The target was the restriction endonuclease type IV Mrr domain-containing protein from Streptomyces.

Target sequence: MVRDEMTSREYQVGDAITVPWGLDLVQGTVVGAYGEGLGLRVLVEVDLGDGSTEVLPFPPRALEIAQQPEGQSPPGAWVQASRYEESLSRVLSKILHAHVPEWLGGVEVNARLGEAREIDFLAQLPDRLLLVEAKHYRDVQRPLNTSTLDQVEAYLRGLRRNSPPAVALVVTNAKVPLSVIERAEKYREASVPMWVAGWREWDTPVELEMALAEALRFPVSG

Starting minibinder: MRRKRLSKKYRDRLYDEAGDILWDYSKERGIDLGLTDEDEKAVLEFIFGEDMSNYNVSLKLLKEILKDPDEFDRIVKYVKKEILGR

All structures and binding effects described here were predicted by computation, not measured.

The first design made W23D+D24Y in helix 1 of the starting binder, the initial template. W23 had hydrogen-bonded to target D139 and lain against target R142 and P143, while D24 formed a salt bridge with target R138. The design underperformed in silico, and its placement on the target was too uncertain to read contacts from. Losing the ring, the salt bridge or both could have been responsible.

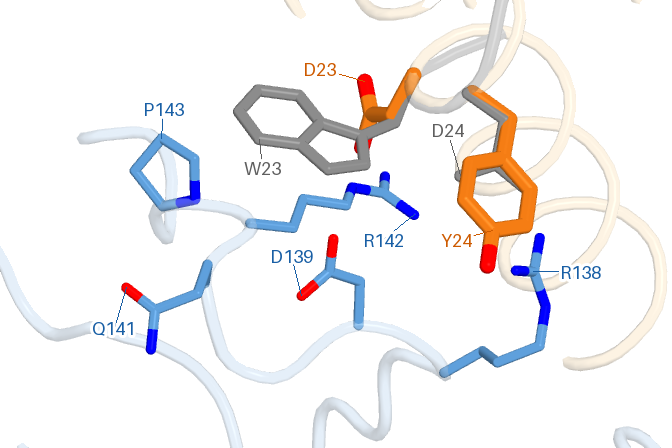
W23D+D24Y overlaid on the template's pose near target R138, D139, R142 and P143, with old side chains gray, new ones orange and target residues blue. Dashes in these pictures mark polar contacts in a single prediction; the description keeps to bonds found in a majority of the models.

D20N+S53G changed helix 1, where D20 had touched target Y137 and R138 and paired with target R142, and a loop, where the S53 backbone bonded to target W21 and G22. This was a better predicted binder and became the template. N20 stayed against R138 and hydrogen-bonded to R142, while G53 kept the backbone bond to G22. A neutral amide apparently sufficed beside the arginines, though neither mutation was tested alone.

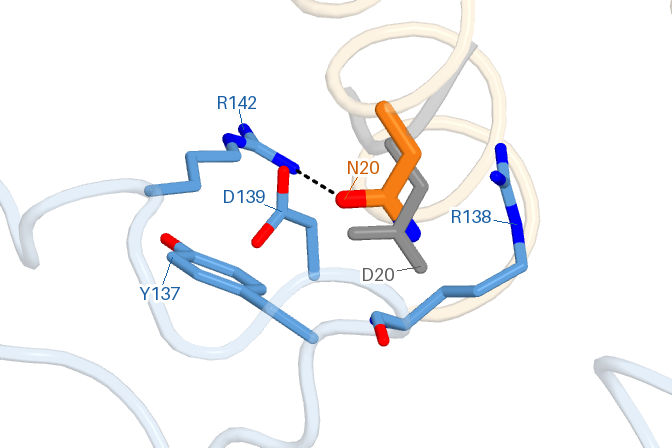
D20N with target Y137, R138, D139 and R142.

D12L removed a helix 1 carboxylate that sat near the like charge of target E133. The design underperformed the template in silico. L12 only grazed target E133, K135 and Q151, and binder K8 lost its salt bridge to E133. Leucine may have been a poor match for such polar surroundings, even with the repulsion gone.

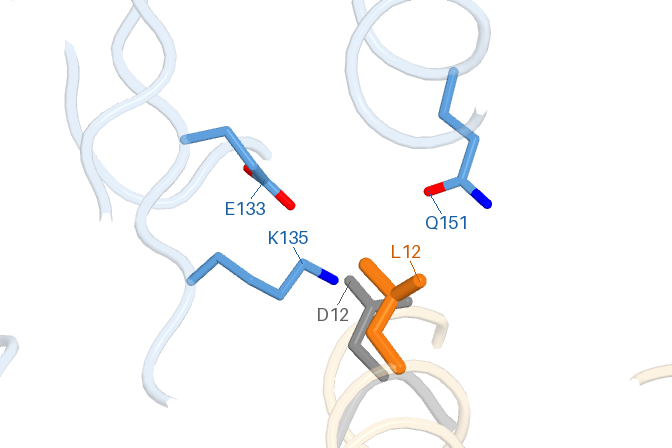
D12L with target E133, K135 and Q151.

In K27I+E71K, the original K27 of helix 1 had only brushed target D139, whereas E71 of helix 4 formed salt bridges with target R3 and R61. Predicted binding was essentially unchanged, and the template stayed. I27 made no lasting contact, and K71 paired with target D4. Finding a new partner may have compensated for the charge reversal.

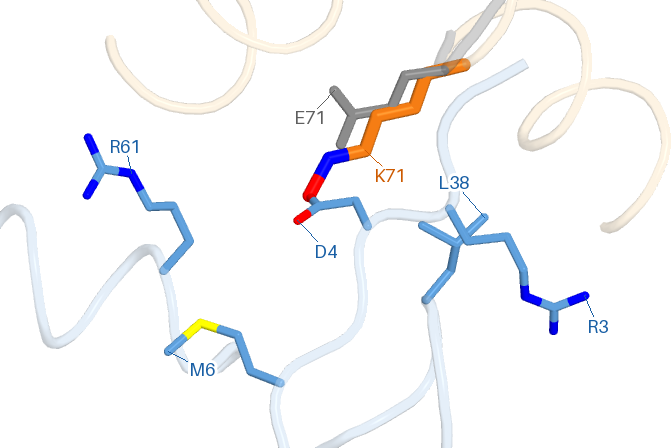
E71K with target R3, D4, M6, L38 and R61.

E17V+Y78R replaced E17 in helix 1, which had touched target A77 and paired with target R138, and Y78 in helix 4, which rested on target L38 and G39. The result was a poorer predicted binder. V17 kept A77 but could not form the salt bridge, R78 hardly reached the target, and binder I75 lost target L38. Either mutation could have carried the cost.

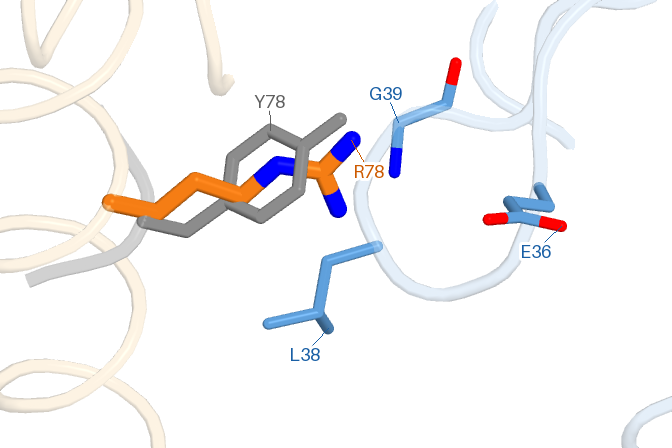
Y78R with target E36, L38 and G39.

K8R+D24E preserved both charges in helix 1. K8 had lain against target R117 and E118 and paired with target E133, and D24 had paired with target R138. The design performed on a par with the template in silico and was not kept. R8 lost the E133 salt bridge but E24 retained the one to R138, suggesting that position 24 tolerated a longer acid.

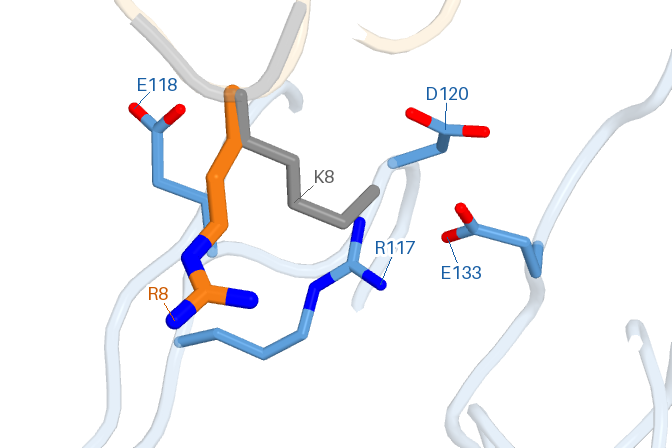
K8R with target R117, E118, D120 and E133.

D68S altered a loop residue at the fringe of target R3. It made no appreciable difference to predicted binding, so the template remained. S68 had no consistent partner, as would fit a position that contributed little.

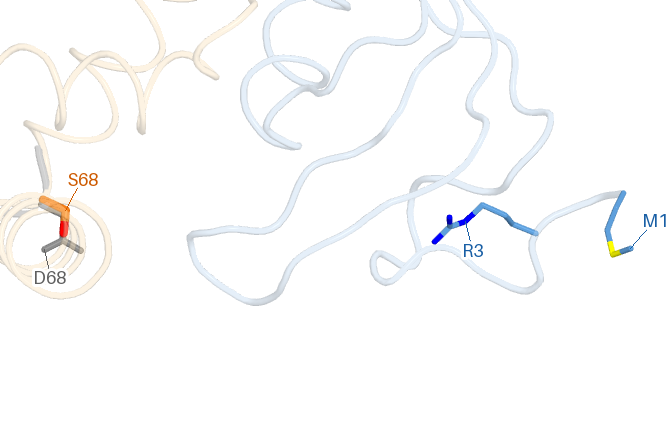
D68S with target M1 and R3.

Next came D16Y+E71H. D16 in helix 1 had formed a salt bridge with target K135, touched target Y137 and bonded through its backbone to target R142; E71 had paired with target R3 and R61. This was a far poorer predicted binder. Y16 lay among target A77, W78, A81 and H136, and H71 touched target M6. Since position 71 had accepted lysine, losing the compact acid at 16 was the likelier cause, although it was not isolated.

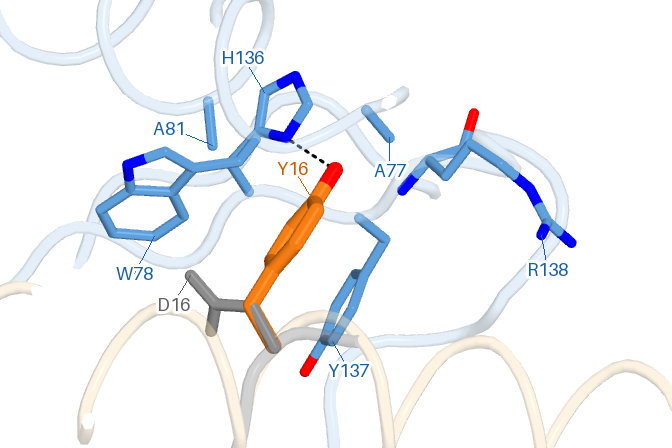
D16Y with target A77, W78, A81, H136, Y137 and R138, the old binder overlaid on the new pose.

E50F+N56Y put aromatic rings at loop positions with only glancing contacts, E50 to target P57 and N56 to target G71, S73 and P75. It outperformed the template in silico and replaced it. F50 found no stable partner, while Y56 settled against target Q72 and P75. Tyrosine rings pack well against proline, which made Y56 the more plausible contributor, but the pair was never separated.

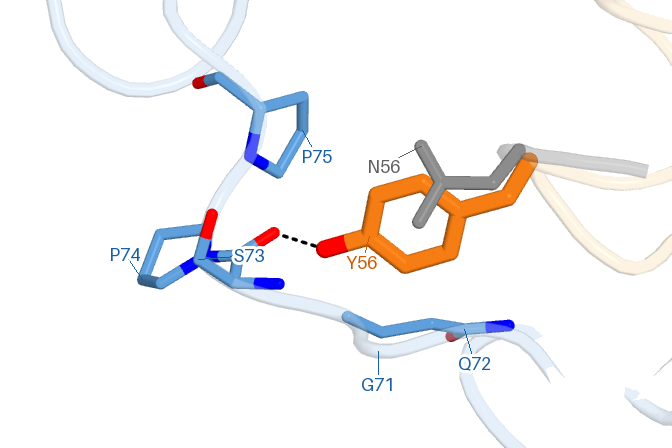
N56Y with target G71, Q72, S73, P74 and P75.

R3E reversed a charge near the binder's N-terminus, where R3 had no persistent target contact in this template. Predicted binding stayed about level, and the mutation was dropped. E3 was equally unengaged, which probably explained the indifference.

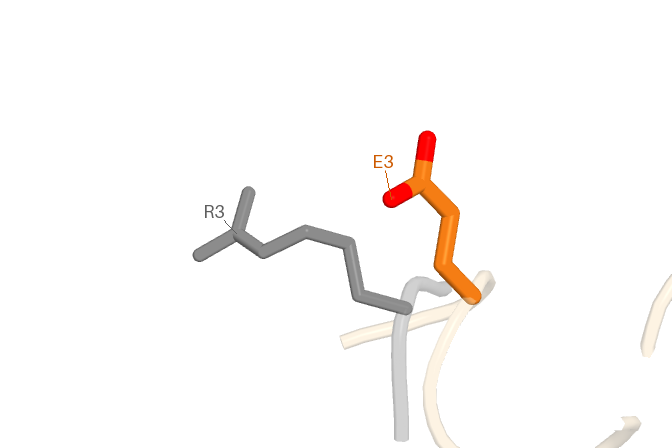
R3E, with no target residue near enough to draw.

K9D+E64D changed K9 in helix 1, which had formed salt bridges with target E85 and D120 and a hydrogen bond with target N110, and E64 in helix 3, which skimmed target R61 and I65. The design was a poorer predicted binder. D64 remained marginal, but D9 now faced the acids that lysine had paired with. Turning attraction into repulsion was the likely main cost.

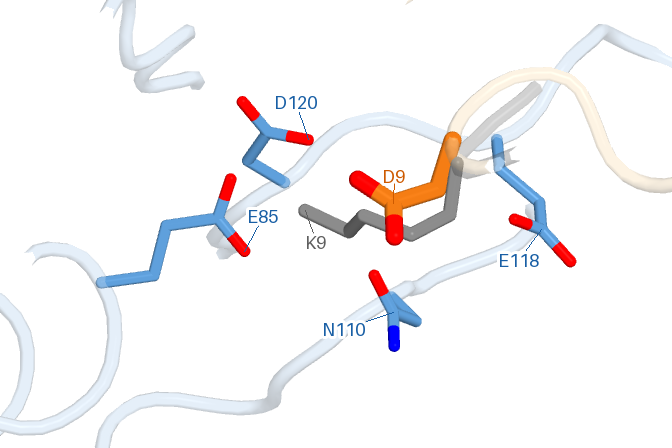
K9D with target E85, N110, E118 and D120.

F48P replaced a loop phenylalanine that had scarcely met target P59. This design outperformed the template in silico and was carried forward. P48 made no regular contact itself, but the pose shifted: binder Y10 hydrogen-bonded to the backbone of target L23, and binder L14 met target L23 and W78. Proline may have acted indirectly, restricting the loop in a way that reseated helix 1.

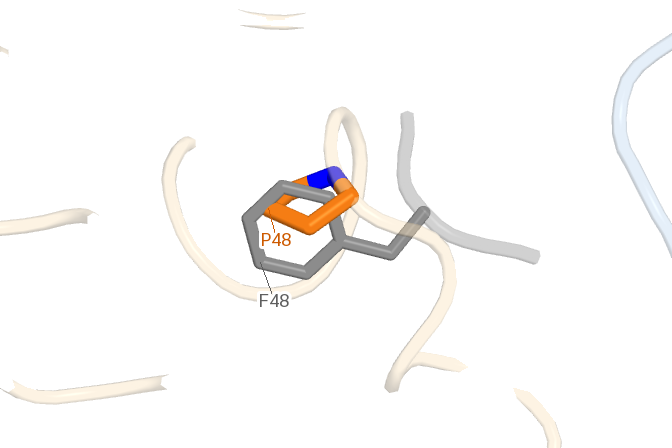
F48P, with no target residue within drawing range.

W23Q+E64G removed the tryptophan that had hydrogen-bonded to target D139 and covered target Q141, R142 and P143, along with E64's contact with target I65. It underperformed by a wide margin in silico, and no reliable binding pose emerged. Both designs lacking W23 had this problem, suggesting that the broad indole was an anchor. Each carried another mutation, however, and glycine could also have destabilized helix 3.

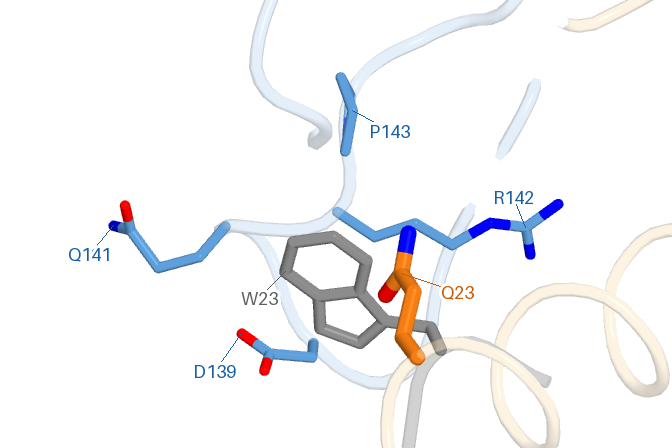
W23Q overlaid on the template's pose, with target D139, Q141, R142 and P143.

Y78R was then made alone, at a point when Y78 rested on target L38. The design was a poorer predicted binder than the template. R78 made no sustained contact, the pose moved, and binder Y10 and L14 lost their interactions with target L23. A charged, flexible side chain seemed a weak substitute for a ring beside leucine, consistent with E17V+Y78R.

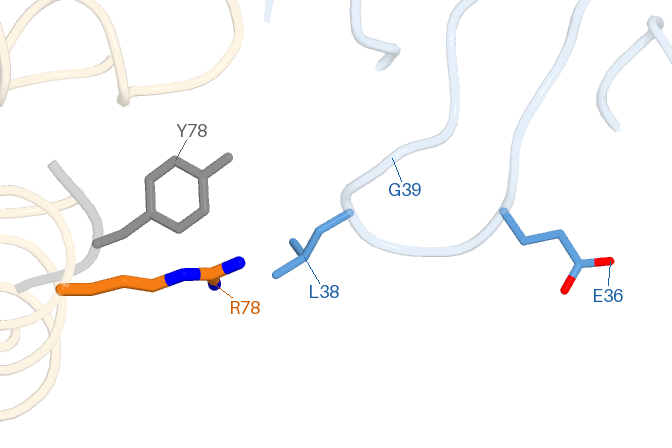
Y78R with target E36, L38 and G39.

K41L+V57Q changed K41 in helix 2, which had leaned on target S147, and the loop residue V57, which lightly touched target P20 and G22. In silico, it underperformed. L41 drew back from S147, and Q57 met target I65 and A66 in a shifted pose that cost binder L14 its contacts with target L23 and W78. The contacts did not reveal which mutation was responsible.

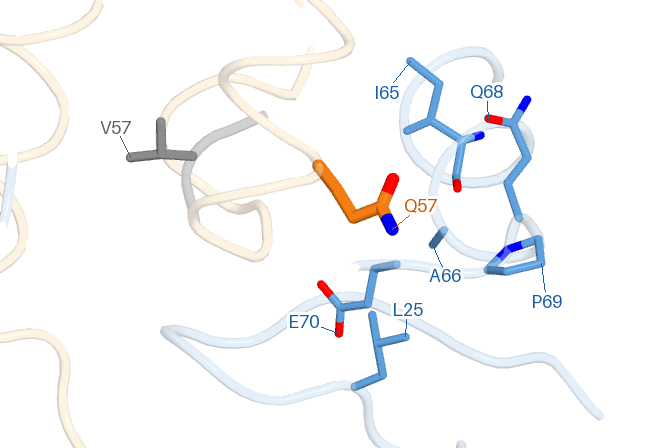
V57Q with target L25, I65, A66, Q68, P69 and E70, the old binder overlaid on the new pose.

D24M removed the helix 1 acid that had paired with target R138. It gave a much poorer predicted binder. M24 only brushed target D139, and as the pose shifted, binder L14 lost target W78 and binder E17 lost target P75. With glutamate tolerated here and the tyrosine-containing design underperforming, negative charge appeared to be what mattered.

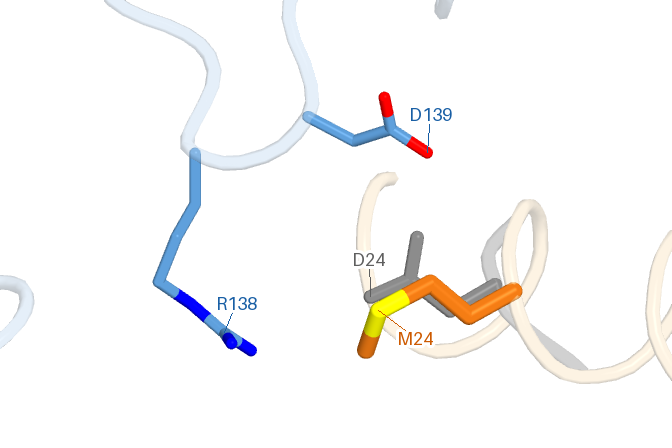
D24M with target R138 and D139, the old binder overlaid on the new pose.

The best design overall was the template carrying D20N+F48P+E50F+S53G+N56Y. It was a far better predicted binder than the start, with a confidently modelled interface.

Final sequence: MRRKRLSKKYRDRLYDEAGNILWDYSKERGIDLGLTDEDEKAVLEFIPGFDMGNYYVSLKLLKEILKDPDEFDRIVKYVKKEILGR

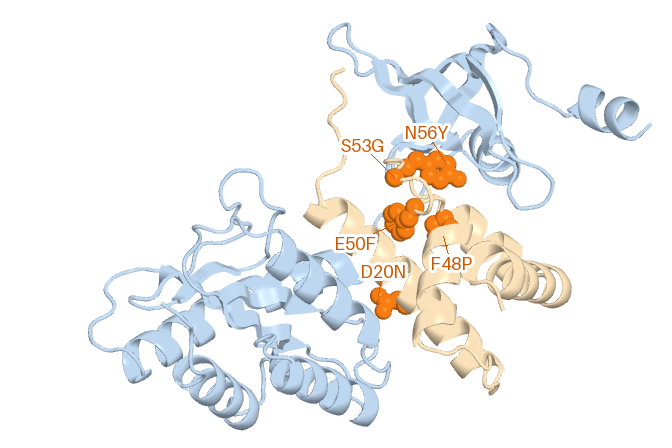
The final complex, with the target pale blue, the binder pale orange and side chains that differ from the start as orange spheres.

The predictions favored a binder whose helix 1 matched the target's alternating charges. The clearest preference was for aspartate or glutamate at 24, opposite target R138. Paired mutations also pointed to tryptophan at 23 against target D139 to P143, a small acid at 16 for target K135, and a positive side chain at 9 for target E85 and D120. Asparagine suited position 20 beside target R138 and R142. Binder Y10 and L14 supplied hydrophobic contact around target L23 and W78, though neither was mutated.

Beyond that helix, the predictions favored tyrosine at 78 against target L38 and proline at 48 in the loop. Tyrosine at 56 probably helped too, although its target partners had changed to P20, F58 and P59 in the final pose. Positions 3 and 68 each tolerated a substitution, as did 8, 27 and 71 within pairs. The changes to avoid, on these predictions, were neutralizing 24, shrinking 23, putting an acid at 9 or a ring at 16, and placing leucine at 12 or arginine at 78.